The starting design is a 94-residue minibinder modelled against the bacterial DNA damage-inducible protein YebG, with its third strand lying along a strand of the target.

Target sequence: MAVEVKYVVVRNGEEKMTFASKKEADAYDKMLDLADNLGEWLQQAPLALDEEQRDTLSFFLAEHKEMLTHILRGGAPQQADAKAAKPKGEKKAAAKAEGASEKQAA

Starting binder sequence: NNSSGEILSVTFSLEIIIERKKDSVIYTFRLTAEYLEKGKKRPRRVVATEEVEGPRELTEKEMNITIASLKRALEENEGFDLKNAPIPVKYTEQ

This is the structural model for those sequences.
Amino acid sequence: MAVEVKYVVVRNGEEKMTFASKKEADAYDKMLDLADNLGEWLQQAPLALDEEQRDTLSFFLAEHKEMLTHILRGGAPQQADAKAAKPKGEKKAAAKAEGASEKQAA
Amino acid sequence: NNSSGEILSVTFSLEIIIERKKDSVIYTFRLTAEYLEKGKKRPRRVVATEEVEGPRELTEKEMNITIASLKRALEENEGFDLKNAPIPVKYTEQ
Repeated sequence: MAVEVKYVVVRNGEEKMTFASKKEADAYDKMLDLADNLGEWLQQAPLALDEEQRDTLSFFLAEHKEMLTHILRGGAPQQADAKAAKPKGEKKAAAKAEGASEKQAA
Repeated sequence: NNSSGEILSVTFSLEIIIERKKDSVIYTFRLTAEYLEKGKKRPRRVVATEEVEGPRELTEKEMNITIASLKRALEENEGFDLKNAPIPVKYTEQ
């Protein structure tokens, strides 16, 4: 059987994410670095966040860096397809069902 | 400074997981390199794995061939020098 090589990102001594390429693992590591930086910066925010809340928010912002960047450039937050409109292939079939009637939240 | 590529430290470990069945024995070899690159906050693990199933236990020669293949895979992917590296071995029976 062939040898398989995988790249594992470890957090707090536990294997968290496994990738087939170093490039993917490096990208995830950079996301974690971004989360760390955001968490340190958020300590300056005029908000009473405990450590758990700050970590959760920091990770969310880092994980959604593309949306954050879009907003910083003046874009509207709901334009991302991550939730409502499903324009991609895996969701194309379902796009009709959610159609018009939902609150449009949309 | 966020330069990458330089390895500040690396350690290796080999786990050999053995599952004995009625008519076969399955070996899973897992060679792990854990390393820290300059400028990185967290060490990374690179794991080379190979599974070998046969009618009986592997000979020492067969095991060494498999281990050499794992070492070569890590050397080719990351450039580690495993010739003189200590590699603790752990056996796990399932």

Binder R45, V47 and T49 form backbone hydrogen bonds with target V8, K6 and E4, respectively. Binder K40, R42 and R44 reach an acidic target helix, while L70, N77 and E78 rest against target V3, V5 and Y7. All structures and effects on binding described here are computed, not measured. Each step modifies the best design so far, and its substitutions are carried forward only if predicted binding improves.

The first step is E51→D/E78→Y. Binder E51 grazes target M1, and E78 packs against target Y7 and hydrogen-bonds to it. Bearing these substitutions, the binder is predicted to bind far less strongly. No reliable pose emerges. Disturbing the Y7 contact is a plausible cause, but neither change is tested alone.

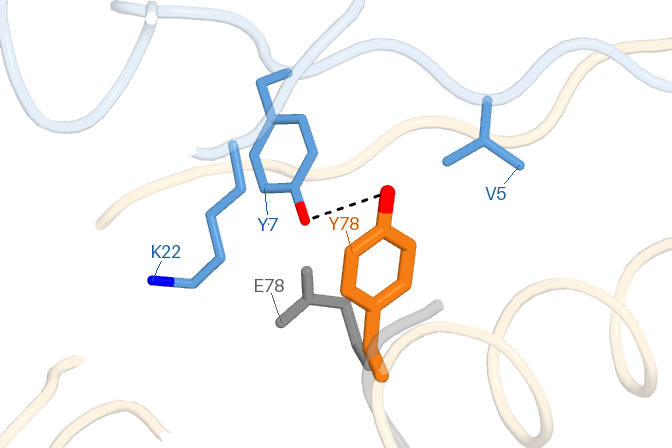
E78→Y near target V5, Y7 and K22, with the old side chain gray, the new one orange and target residues blue. Here and below, any dashes link polar atoms that lie close in one sampled model; the description keeps to bonds found in a majority of the models.

Next comes R42→G/A48→S. Binder R42 forms salt bridges with target D29, D33 and D36, bonds to the D29 backbone and packs on L32; A48 skims target V3, E4 and V5. Should the pair be adopted, the target is expected to be held more weakly. S48 remains marginal, G42 makes no lasting contact, and binder R30 loses its salt bridge to target E15. Giving up the arginine's contacts with nothing in return may explain the decline.

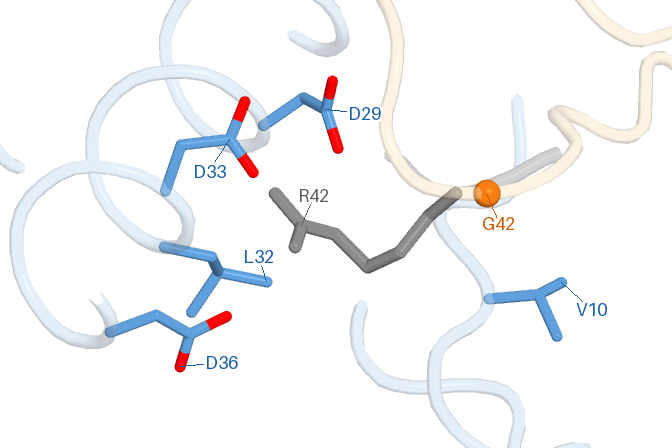
R42→G with target V10, D29, L32, D33 and D36.

K41→R/R42→I replaces the same arginine and its neighbour, which brushes target D33, D36 and N37. Basically, this pushes predicted binding sharply downward. Neither new residue engages the target, the pose shifts, and binder R30 and R45 both lose their salt bridges to target E15. The loop change seems to unsettle the wider interface.

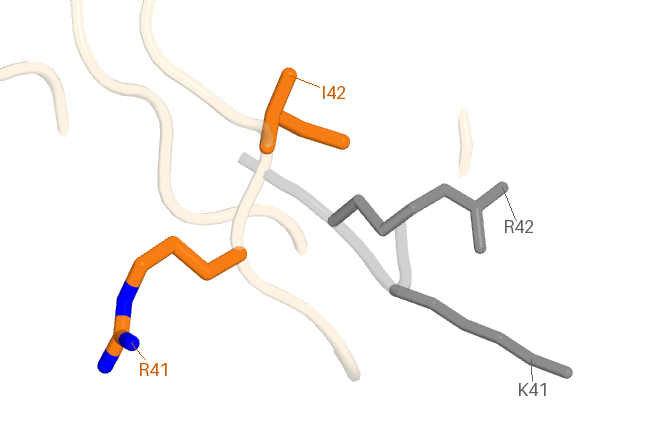
R42→I and K41→R, with the old binder laid onto the new pose and no target residue close enough to draw.

A48→I/T49→N alters the paired strand, where A48 lies lightly against target V3 to V5 and T49 bonds to the target E4 backbone. With these substitutions, the modelled binder binds less strongly. N49 keeps the backbone bond and I48 packs on target V5, but binder E50 leaves target M1. Extra bulk may displace the strand's end, or asparagine may suit a strand less well than threonine.

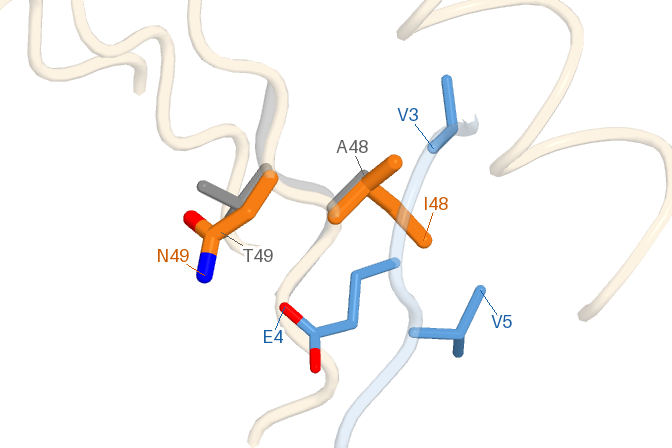
T49→N and A48→I with target V3, E4 and V5, the old binder laid onto the new pose.

Further along lies E50→D/E51→V. Binder E50 packs on target M1 and V3, while E51 hardly reaches M1. If these are adopted, the predicted hold on the target is about equally tight. D50 retains only V3, V51 grazes target M1 and Q104, and binder K41 gains a hydrogen bond to target N37. This end of the strand appears tolerant, and the starting design stays.

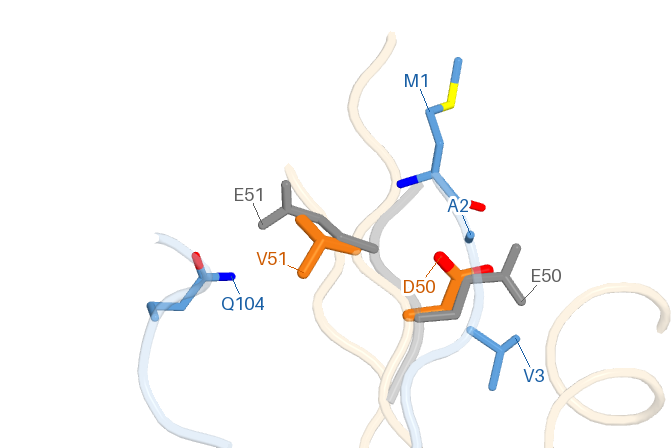
E50→D and E51→V with target M1, A2, V3 and Q104.

E37→P/R42→N/R45→E/E78→L is a broader step. Binder E37 pairs with target K22, R42 with the helix aspartates and E78 with Y7; R45 packs on target V10 and forms a salt bridge with E15. Together, the substitutions drive computed binding far downward. P37 and L78 lose touch, N42 packs on target R11, and E45 keeps its backbone bond but puts a negative charge beside target E15. Repulsion probably contributes, along with the lost contacts.

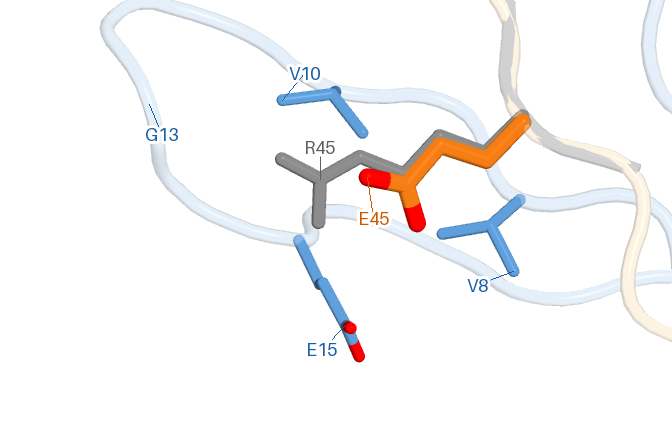
R45→E with target V8, V10, G13 and E15.

S3→Y/R42→N combines a change at binder S3, which has no steady contact, with removal of the arginine facing target D29, D33 and D36. Bearing this pair, the binder is predicted to bind more strongly, and it becomes the best design so far. Y3 brushes target K22 and N42 packs on target R11, although binder R30 loses its bridge to target E15. The R42 salt bridges thus seem dispensable, perhaps because the loop finds another resting place. Either substitution could be responsible for the gain.

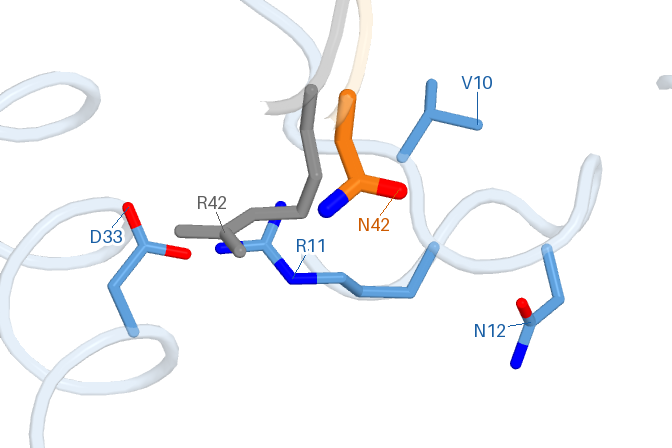
R42→N with target V10, R11, N12 and D33, the old binder laid onto the new pose.

In N1→F/R45→F, binder N1 now packs on target K22, and R45 contacts target V10 and E15. Should both phenylalanines be adopted, the target is expected to be held more weakly. F1 makes no steady contact, while F45 packs on target V8 and V10 without the salt bridge. A rigid ring may fit this spot poorly, though the contacts do not settle the cause.

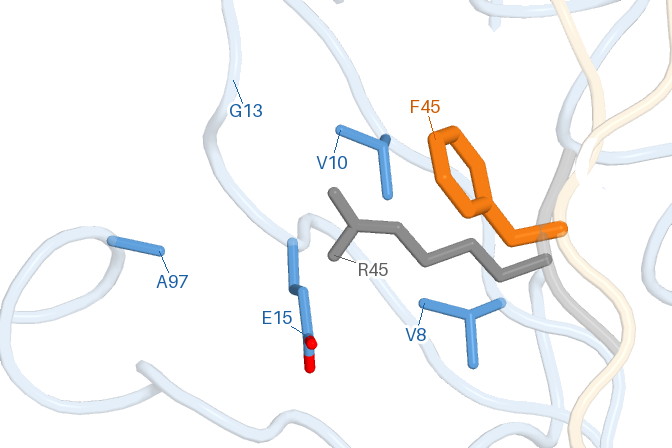
R45→F with target V8, V10, G13, E15 and A97.

The next step is E37→D/K40→R/N42→D/K90→P. In the current pose, binder E37 grazes target K22, N42 rests on target R11, and K40 and K90 have no stable partners. Basically, the set sends predicted binding steeply downward. The complex cannot be placed with confidence. Proline may disrupt the binder's fourth strand, and D42 may be repelled by the acidic helix, but both explanations are conjecture.

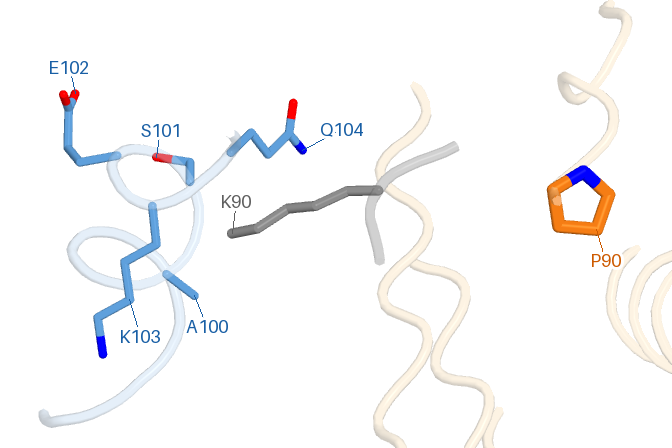
K90→P with target A100 to Q104, the variant laid onto the earlier design's pose.

A73→R/K90→Q changes a helix alanine that skims target V3 and V5, plus the lysine that lacks a partner. Carrying them, the binder has essentially unchanged predicted strength. R73 packs on both valines and hydrogen-bonds to the V3 backbone, while Q90 stays free. The cost of ordering a long, charged side chain may cancel the new contacts.

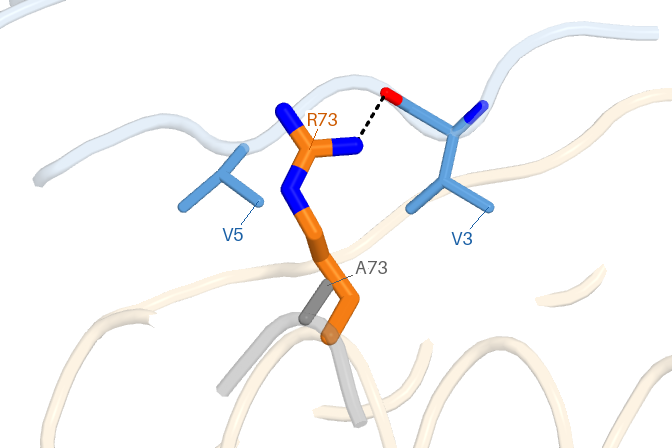
A73→R with target V3 and V5.

E15→Y/K40→R involves binder residues that both lack steady target contacts. Should they be replaced, the modelled target is held about as tightly. Y15 remains unengaged. R40 forms a salt bridge with target D33 but also packs on the like-charged K30, so attraction and repulsion may offset each other.

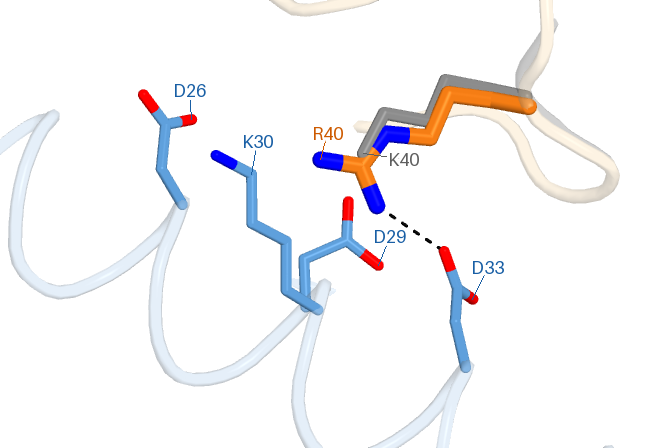
K40→R with target D26, D29, K30 and D33.

E51→M/K90→E replaces a glutamate now packed on target M1, together with the unengaged binder K90. In effect, this moves predicted binding nowhere. M51 only grazes M1 and E90 finds no partner, suggesting that little depends on these side chains.

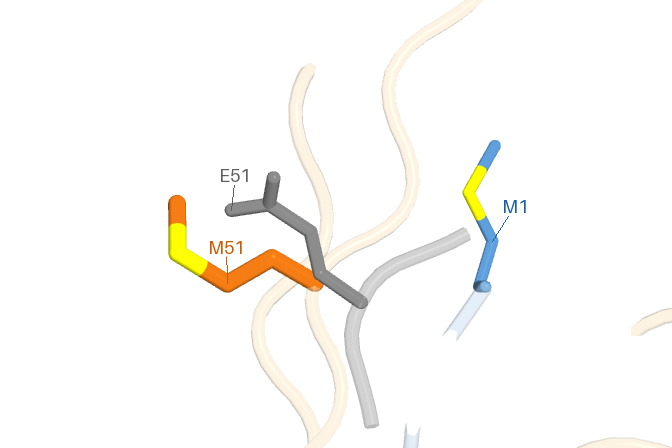
E51→M with target M1.

In S4→E/K40→E/P43→M/R45→L, binder S4 and P43 brush target K22 and V10, respectively, K40 is free, and R45 bridges to target E15. Bearing this set, the binder is predicted to bind with similar strength. Binder E4 is unengaged, M43 stays marginal, and E40 approaches the like charges of target D29 and D33. L45 packs on target V8, V10 and E15, so nonpolar packing may stand in for the salt bridge.

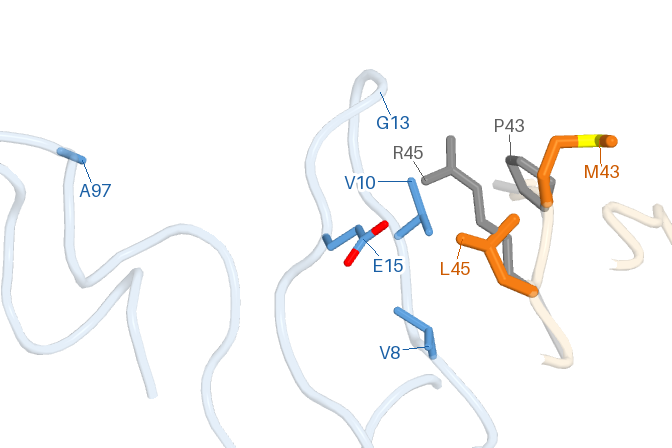
R45→L and P43→M with target V8, V10, G13, E15 and A97.

N1→S/N42→R/R45→I/V47→T follows. Binder N1 touches target K22, N42 touches R11, R45 touches V10 and E15, and V47 bonds to the K6 backbone. If all are adopted, the expected hold is about equally tight. S1 loses contact, R42 regains the helix aspartates, I45 packs on target V8, and T47 keeps the backbone bond. Losses may balance gains, and this set too is left behind.

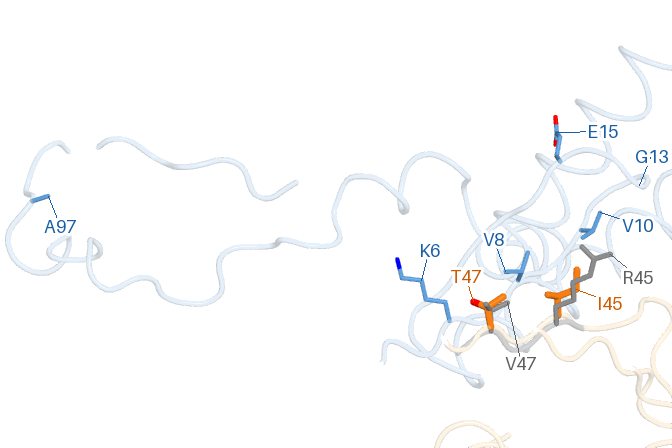
R45→I and V47→T with target K6, V8, V10, G13, E15 and A97.

N42→H/V47→I changes the residue resting on target R11 and the one paired with the target K6 backbone. Basically, it pushes predicted binding upward, and both substitutions are kept. H42 still packs on R11, I47 adds packing on target V8, and binder K40 regains a salt bridge with target D26. Isoleucine plausibly helps by extending nonpolar contact while remaining well suited to a strand, although its share is not isolated.

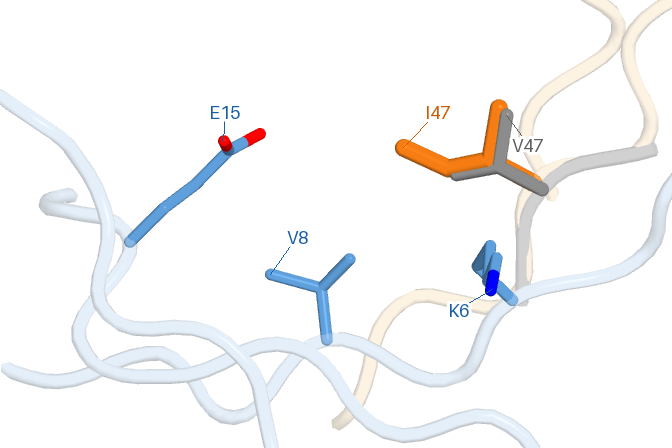
V47→I with target K6, V8 and E15.

Next is S13→T/K40→Y/R45→L/N77→H. Binder S13 has no partner, K40 pairs with target D26, R45 contacts target V10 and E15, and N77 skims target V5 and Y7. With these substitutions, the binder is predicted to bind more strongly, making a new best design so far. T13 stays free, but Y40 packs on target D26, D29 and K30, L45 covers target V8 and V10, and H77 both packs on and hydrogen-bonds to target Y7. Binder G39 also gains a backbone hydrogen bond to target K30. Broader packing seems to outweigh the lost salt bridges, though no one change can be credited.

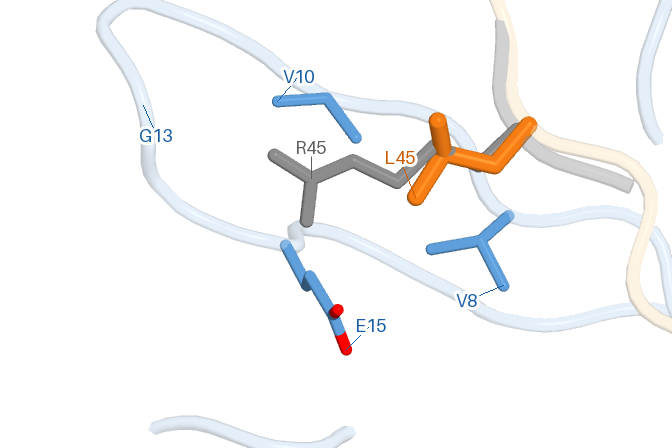
R45→L with target V8, V10, G13 and E15.

In Y3→F/H42→N/A48→V/E50→A, binder Y3 now packs on target K22, H42 on R11, and E50 on M1 and V3, while A48 lies lightly on the target strand. Should the set be adopted, the target is expected to be held more weakly. N42 keeps R11 and V48 packs on target V5, but F3 leaves K22 and A50 leaves V3. Those losses may matter, as may crowding at position 48, where every larger residue tried accompanies a decline.

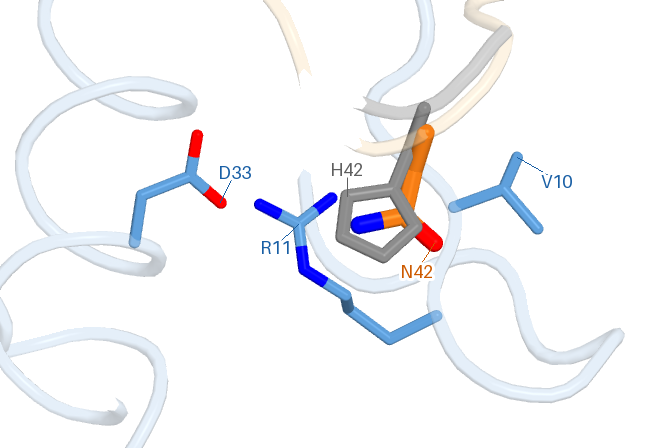
H42→N with target V10, R11 and D33.

K22→P/E51→R changes the binder's own K22, a loop residue with no steady contact, and E51, which grazes target M1. Overall, predicted binding goes neither up nor down, and the pair is not kept. P22 stays free, R51 packs on M1, and binder N2 meets target K22. These peripheral contacts apparently add little.

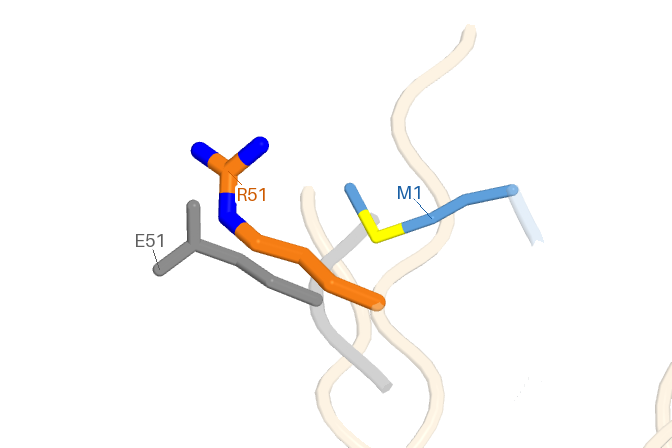
E51→R with target M1.

In S4→G/K41→E/L45→E/H77→N, binder S4 is unengaged, K41 packs on target D33, L45 covers target V8 and V10, and H77 holds target Y7. Bearing these substitutions, the binder is predicted to bind far less strongly. G4 remains free, E41 sits near target D33, E45 lies near target E15 and loses its V8 packing, and N77 barely reaches Y7. Charge repulsion and thinner packing probably act together.

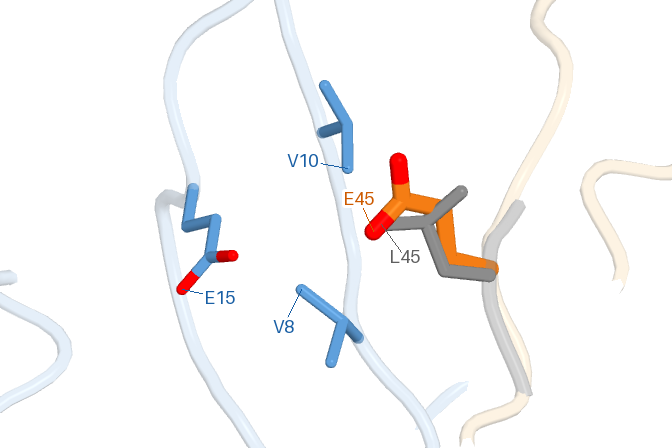
L45→E with target V8, V10 and E15.

The best design overall therefore carries S3→Y/S13→T/K40→Y/R42→H/R45→L/V47→I/N77→H. Its interface is confidently modelled, and its predicted binding is far stronger than that of the starting design.

Final binder sequence: NNYSGEILSVTFTLEIIIERKKDSVIYTFRLTAEYLEKGYKHPRLVIATEEVEGPRELTEKEMNITIASLKRALEEHEGFDLKNAPIPVKYTEQ

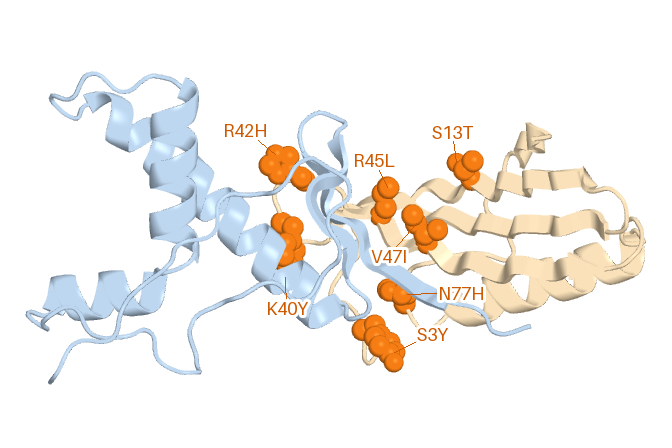
The whole final complex, with the target pale blue, the binder pale orange and side chains that differ from the start as orange spheres.

Against YebG, the predictions favor a binder strand whose positions 45, 47 and 49 pair with the backbone of target V8, K6 and E4. Aliphatic side chains suit its core: L45 and I47 cover target V8 and V10, and V46 meets target Y7. Position 48 does best as alanine, with E50 and L70 resting on target V3. Near target Y7, the favored design has H77, which can both pack and hydrogen-bond, and retains E78.

Along the target helix, the predictions favor R44 against D26 and D29, an aromatic Y40 across D26, D29 and K30, and K41 beside D33. Binder H42 rests on target R11, while Y3 and E37 meet target K22. Extra salt bridges do not guarantee a predicted gain, and binder position 51 accepts varied side chains.

The predictions argue against acidic residues at binder positions 41, 42 and especially 45, against glycine or isoleucine at 42, against enlarging A48, and against replacing E78. Because every step combines substitutions, these preferences remain inferences about the individual positions.